# Shaping a nanobody against a bacterial amidase

The target is an N-acetylmuramoyl-L-alanine amidase from Flavobacteriaceae, or possibly one domain of it. The site is largely helical, bordered by loops and a short stretch of strand.

Target sequence: MAKSLKADLVVSIHCNASTNNSKGIEVYTFNSFSEDSEPNIKKAISLGMEVLGEGNINLKIEGRGMKFANFQVLRETIGYCPAILIEIGFVTNSDESTYFSEGSNVKAIALAILLGINNHLKNKL

Starting nanobody (VHH): QVQLQESGGGLVQAGGSLRLSCVASGRTDSLNYMVWFRQAPGKERKFVAAINDRYRVEAESVKGRFTISRDNAKNTVHLQMNSLKPEDTAVYYCHSEDSDTDDDYWGKGTQVTVSS

Co-folded model of the target and the binder:
Amino acid sequence: MAKSLKADLVVSIHCNASTNNSKGIEVYTFNSFSEDSEPNIKKAISLGMEVLGEGNINLKIEGRGMKFANFQVLRETIGYCPAILIEIGFVTNSDESTYFSEGSNVKAIALAILLGINNHLKNKL
Amino acid sequence: QVQLQESGGGLVQAGGSLRLSCVASGRTDSLNYMVWFRQAPGKERKFVAAINDRYRVEAESVKGRFTISRDNAKNTVHLQMNSLKPEDTAVYYCHSEDSDTDDDYWGKGTQVTVSS
């Protein structure tokens, strides 16, 4: 849990699925701005933009933008530290399924996420 | 110190357009990003759009209707709002943070009223 670990950030990484041919990376943070959540949502927006930027510029992954949802991982951590959930793409999309099947591409995505995190921390330190 | 000043709000009929501007002045070289939020009376503040050197993003609720952009000098940010709906009625705030100090900067807001 982020509280017991004294984490500076929470990043949850997933693959999406859809009944249509959707594709692209998207980043979620918590959807309710309260006194307790707003400071970390603002920082999570910055973090998400850096991740989307690295994915788009360096890997040419289509960005679907920042989104806001009441996911449990976000709800339970956002009062503590900035928290995002990254959907790296859609397993139901044939181009992206093929892309994800190659280990070097998965490593490239992981590096882009790490670069986005690093850029955020440099900008905020 | 940084000062943010919004402009371009007003009264417009549904389906119309407005262009908001946010001008940052003072010590702006440490600002990393600019964000538009909006707040309707009695409601929580909501994200509208953000821009930095590398990427721009608009909220899903305004996707395809609003576009954020930044001038070449990088101290003025615009929000082009098309196909306005009564639900877009709110005070629109410009926001940034200082990357060195974490100081929050907010404009005083500009009212957008969309009549049906």

Residues are numbered sequentially along each chain, without an antibody numbering scheme. All structures and outcomes here are computed predictions, untested by experiment. Each mutant is built from and compared with the incumbent, the best design so far.

## Charged contacts in CDR2 and CDR3

The binder's R54, in CDR2, forms a salt bridge with target E54. Is R to I at position 54 an upgrade for binding? No, it is predicted to be a large downgrade, with no reliable bound arrangement. Isoleucine cannot pair with glutamate, and in this setting apparently nothing makes up for the loss.

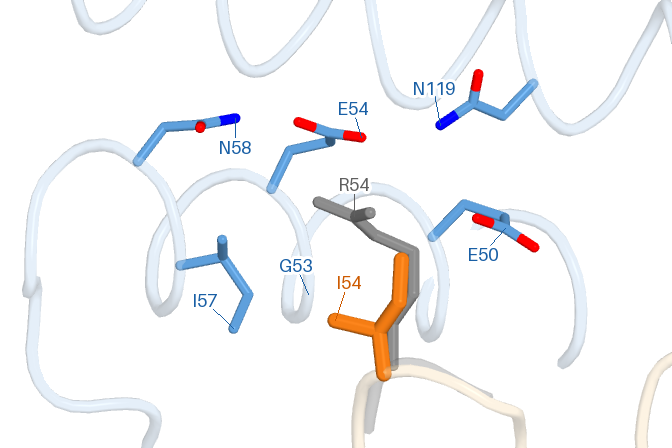
R to I at position 54 near target G53, E54 and I57, with the old side chain gray, the new one orange and target residues blue. These views use one predicted model apiece and draw its polar contacts as dashes; the text counts only contacts that most of the models share.

In CDR3, the binder's D104 pairs with target K42. Would D to L at position 104 make a poorer binder? Yes, a far poorer one is predicted, and its placement is uncertain. Leucine probably leaves the lysine's charge beside a greasy group.

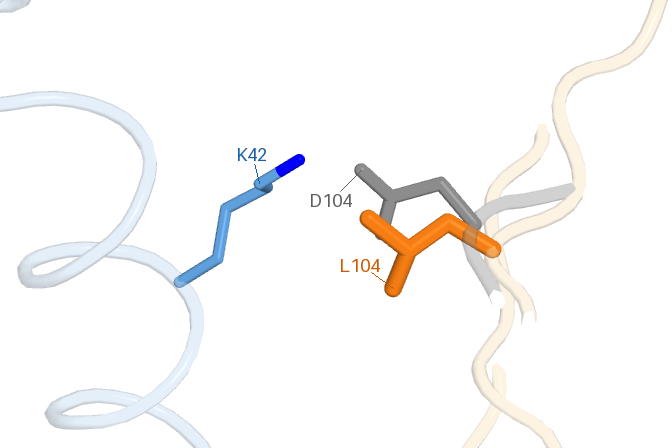
D to L at position 104, overlaid on the earlier pose beside target K42.

Now combine R to G at position 54, Y to R at 55 and D to Y at 102. The binder's R54 pairs with target E54, Y55 rests on target G53, and D102 grazes target K43 and K124. How does predicted affinity compare? It falls far short of the incumbent's. No convincing complex emerges, and the blame cannot be divided among the changes.

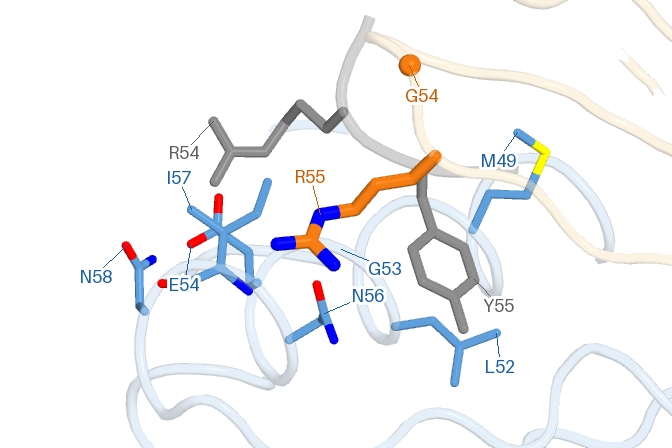
R to G at position 54 and Y to R at 55, overlaid on the earlier pose near target G53 and E54.

Another mutant has V to I at position 57, E to S at 97 and D to Y at 102. The binder's V57 lies against target M49 and M66, E97 pairs with target K124, and D102 makes only glancing contact. Is binding enhanced? No, it is predicted to be greatly diminished. Without a dependable structure, crowding and a lost charge pair are both just possibilities.

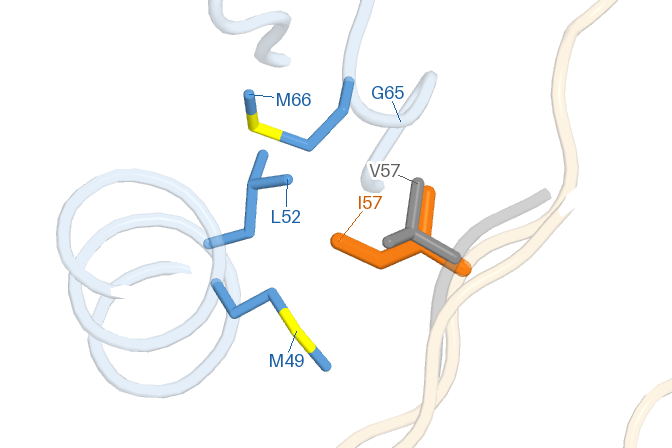
V to I at position 57 near target M49, G65 and M66.

## CDR2 along the target helix

Take Y to S at position 55, where the binder's ring covers target G53. Is it true that mutant and incumbent bind about equally? No, the mutant is predicted to bind worse, and its position is unresolved. Glycine leaves an open patch on a helix, which serine is probably too small to cover.

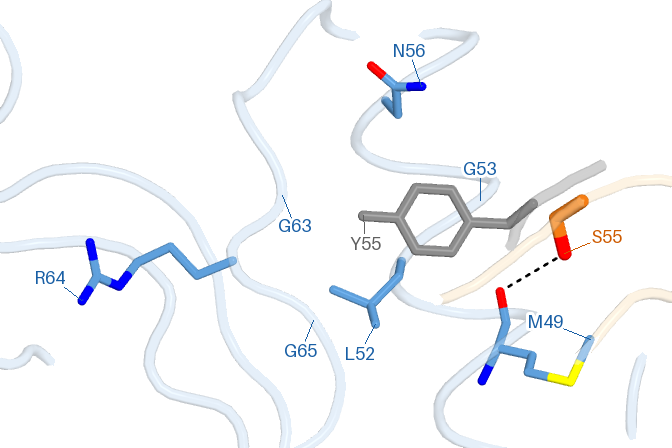
Y to S at position 55 near target M49, L52 and G53.

The binder's I51 only brushes target M49. Does I to L at position 51 give a stronger binder? No, the two are predicted to be about equivalent, so isoleucine stays. Leucine is equally peripheral, which may explain the tolerance, although the binder's Y55 gains contact with target M49.

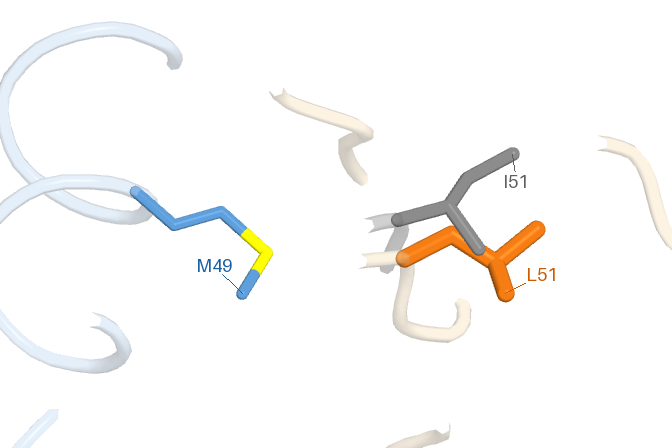
I to L at position 51 beside target M49.

Is Y to K at position 55, replacing the ring over target G53, an upgrade? No, it is a large computed downgrade, without a trustworthy pose. Lysine has length, but its flexible, charged chain seems a poor substitute for a flat aromatic face.

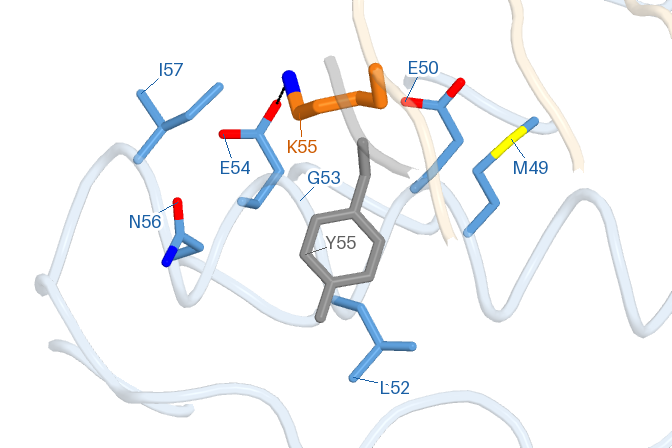
Y to K at position 55 near target M49, G53 and E54.

Suppose R to Q at position 54 replaces the arginine paired with target E54. Is this a poorer binder? Yes, predicted binding is far poorer, and no clear docking emerges. Glutamine is polar but shorter and neutral, suggesting that the starting design relies on arginine's charge or reach.

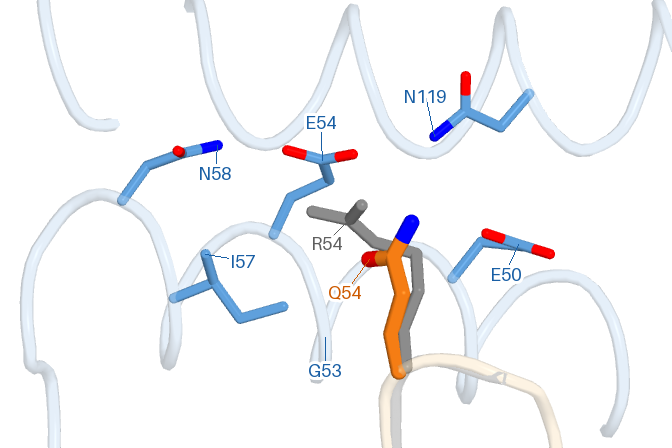
R to Q at position 54 near target E50, E54 and I57.

The binder's small A50 sits against target M49. How does A to M at position 50 compare in affinity? It is predicted to fall far below the incumbent. The complex is poorly defined, perhaps because a long side chain holds apart surfaces that alanine lets meet.

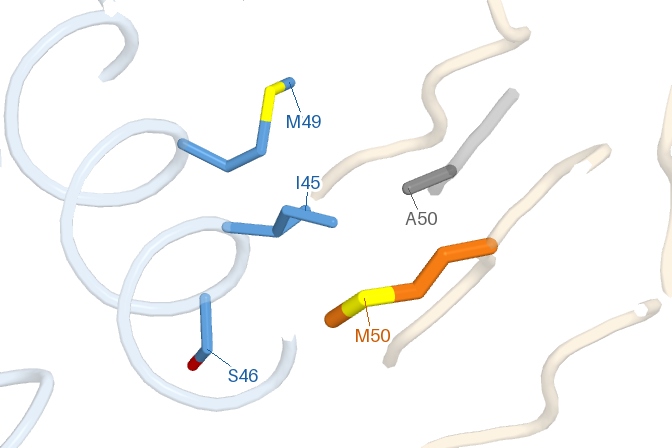
A to M at position 50 near target I45, S46 and M49.

The binder's N52 touches target M49 and hydrogen-bonds to target E50. Does N to K at position 52 enhance binding? Yes, predicted binding improves, and this mutant becomes the incumbent. Lysine lies against both residues and forms a salt bridge with E50, a plausible source of the gain. The binder's Y33 also gains a hydrogen bond to the backbone of target S46, and its Y55 reaches target M49.

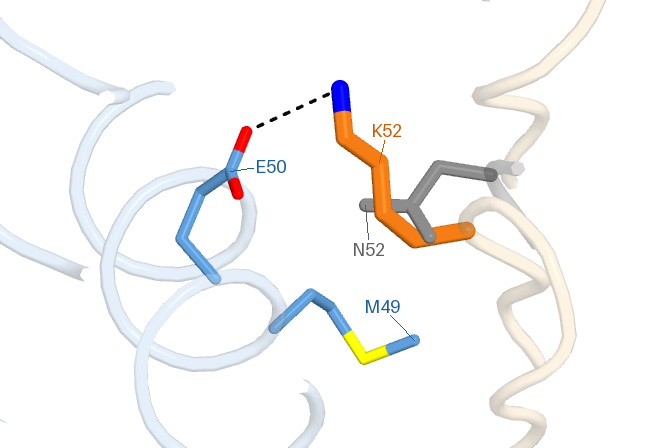
N to K at position 52 beside target M49 and E50.

## Across the CDR loops

Consider Y to N at position 33, A to T at 50 and E to P at 97. The binder's Y33, in CDR1, leans on and hydrogen-bonds to target S46, A50 meets target M49, and E97 now skims target K42, K43, S46 and K124. Is it true that binding stays about equal? No, it is predicted to be far worse, with no settled pose. Lost ring packing, crowding or proline's rigid backbone could each contribute.

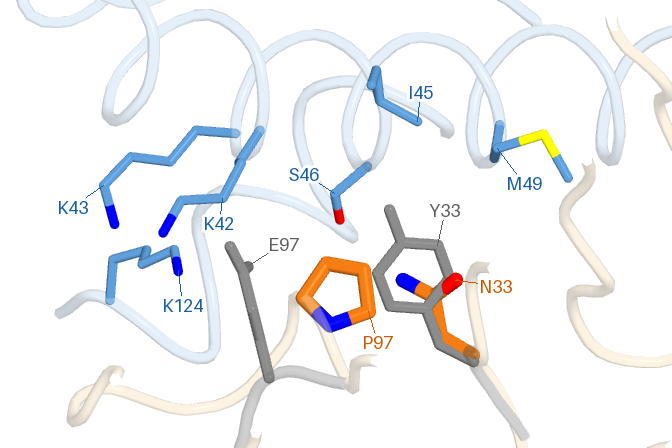
Y to N at position 33 and E to P at 97, overlaid on the earlier pose near target K42, S46 and K124.

In the incumbent, D102 forms a salt bridge with target K124. Does D to E at position 102 make a stronger binder? No, a weaker one is predicted. Glutamate still touches the lysine but loses the salt bridge, so its extra carbon may misplace the charge.

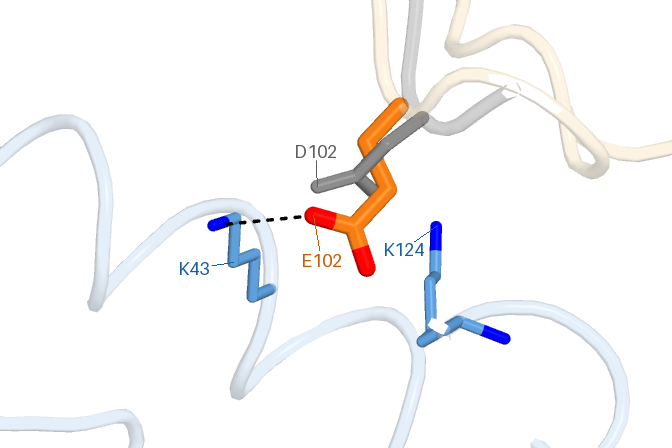
D to E at position 102 near target K43 and K124.

The binder's V57 nestles against target M49, G65 and M66. Is V to T at position 57 an upgrade? Yes, it is a predicted upgrade and is carried forward. Threonine touches the same residues, so the contacts do not explain the gain. A similar shape with more polarity may suit this spot.

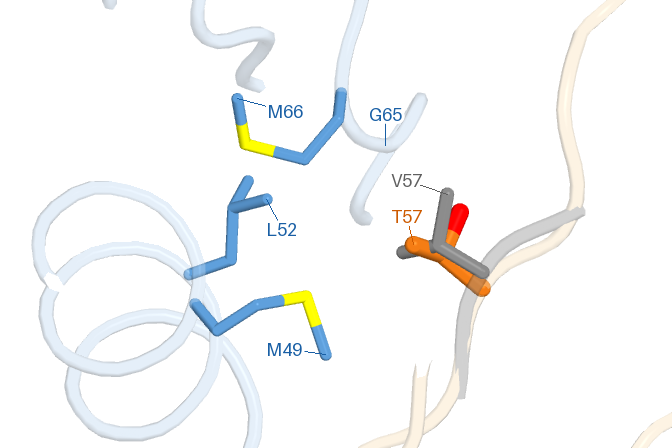
V to T at position 57 near target M49, G65 and M66.

Suppose A to K at position 50, K to L at 52 and D to A at 104 come together. The binder's A50 and K52 both touch target M49, while K52 and D104 pair with target E50 and K42 respectively. Is the result a poorer binder? Yes, much poorer in the prediction, with no credible placement. Two charge pairs are removed and bulk is added at position 50, but their effects cannot be separated.

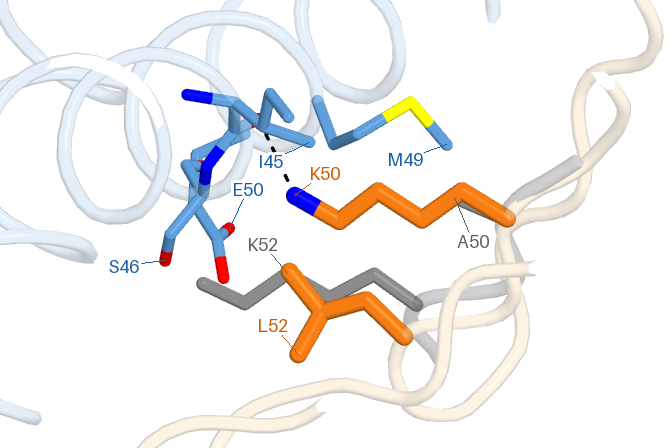
A to K at position 50 and K to L at 52 near target M49 and E50.

Next come I to R at position 51, R to K at 56 and D to R at 102. The first two binder positions hardly reach target M49, while D102 pairs with target K124. How does computed affinity compare? It closely matches that of the incumbent, which stays.

Positions 51 and 56 remain marginal. The binder's R102 now rests on target H120 and hydrogen-bonds to its backbone, while its K52 and H95 lose packing against target E50 and K42 respectively. Gains and losses may cancel.

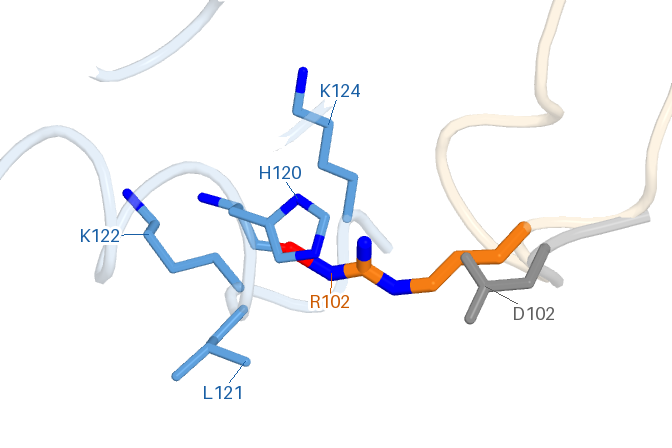
D to R at position 102 near target H120 and K124.

## Where CDR2 and CDR3 meet the helix and its neighbors

This mutant joins K to N at position 52, R to I at 54 and D to G at 104. The binder's K52 touches target M49 and pairs with target E50, R54 by now only grazes target I57, and D104 pairs with target K42. Is binding enhanced? Yes, predicted binding is enhanced, and all three changes enter the incumbent.

The binder's I54 settles against target G53, E54 and I57, N52 keeps contact with target M49, and G104 has no lasting partner. Elsewhere in CDR3, E97 meets target K42, and D102 and D103 make backbone hydrogen bonds to target K43 and K42 respectively. The binder's Y33 loses its hydrogen bond, and its T57 leaves target M49.

Isoleucine at 54 fares badly alone in the starting design, but here it displaces no salt bridge, and glycine may let CDR3 rearrange. No single change can be given the credit.

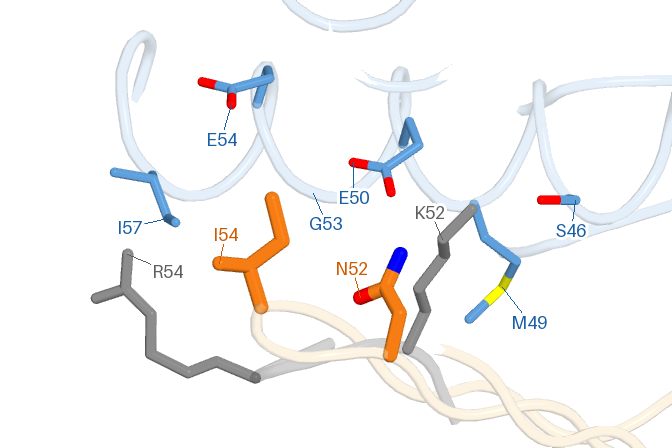
K to N at position 52 and R to I at 54 near target M49, G53, E54 and I57.

The binder's T57 now lies against target G65 and M66. Is it true that T to I at position 57 leaves binding about equal? No, predicted binding is far worse, and the docking is unreliable. Since valine and threonine both fit here, isoleucine may simply be too large.

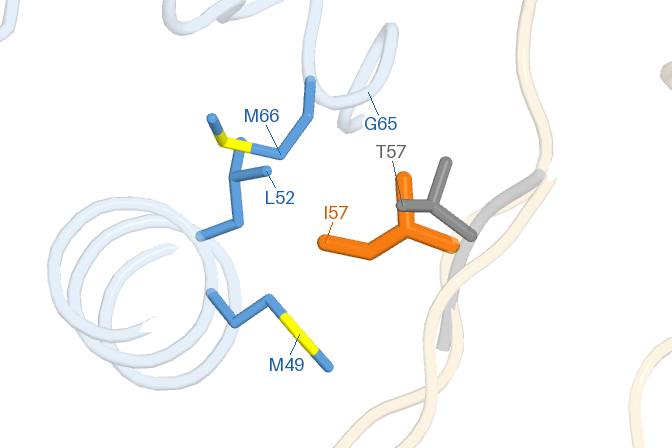
T to I at position 57 near target M49, G65 and M66.

The binder's Y55 now spreads across target M49, L52, G53 and N56. Does Y to G at position 55 give a stronger binder? No, a far weaker one is expected, with no well-defined complex. As with serine and lysine, losing the ring probably removes a broad packing surface.

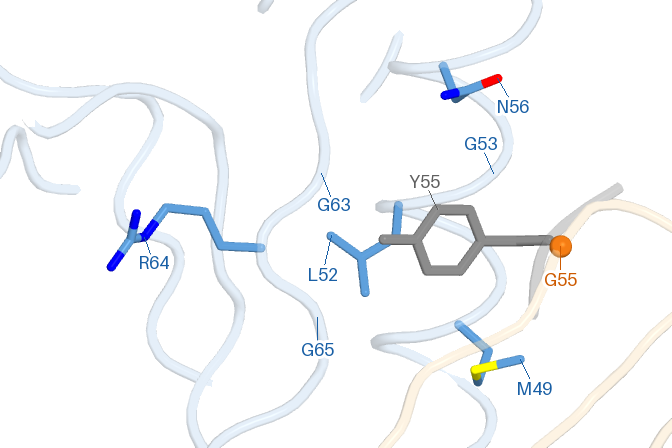
Y to G at position 55 near target M49, L52, G53 and N56.

## The whole interface

The best design carries R to I at position 54, V to T at 57 and D to G at 104, with position 52 back to asparagine. It is predicted to bind far better than the start, and its interface is modelled with confidence.

Final nanobody: QVQLQESGGGLVQAGGSLRLSCVASGRTDSLNYMVWFRQAPGKERKFVAAINDIYRTEAESVKGRFTISRDNAKNTVHLQMNSLKPEDTAVYYCHSEDSDTDDGYWGKGTQVTVSS

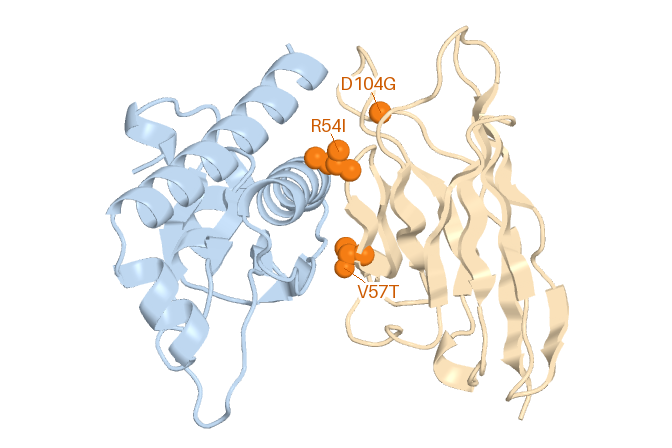
The final complex, with the target pale blue, the binder pale orange and side chains that differ from the start as orange spheres.

The predictions favor a CDR2 fitted closely to the target surface from M49 to I57: small alanine at binder position 50, aromatic tyrosine at 55, and compact threonine at 57 beside target G65 and M66. Binder positions 52 and 54 depend on context. Lysine and arginine serve in one setting, but asparagine and isoleucine do better when accompanied by glycine at 104.

Around target K42, K43 and K124, the favored CDR3 offers acidic E97 and backbone hydrogen bonds, while Y33 in CDR1 covers target S46 and M49. The framework also takes part, though no mutant tests it: F37 and F47 meet the target's hydrophobic patch around I45, E44 hydrogen-bonds to target S32 and F33, and R45 pairs with target E38.

The predictions argue against extra bulk at binder positions 50 and 57, losing the ring at 55, glutamate at 102, and removing a salt bridge without new contacts to replace it.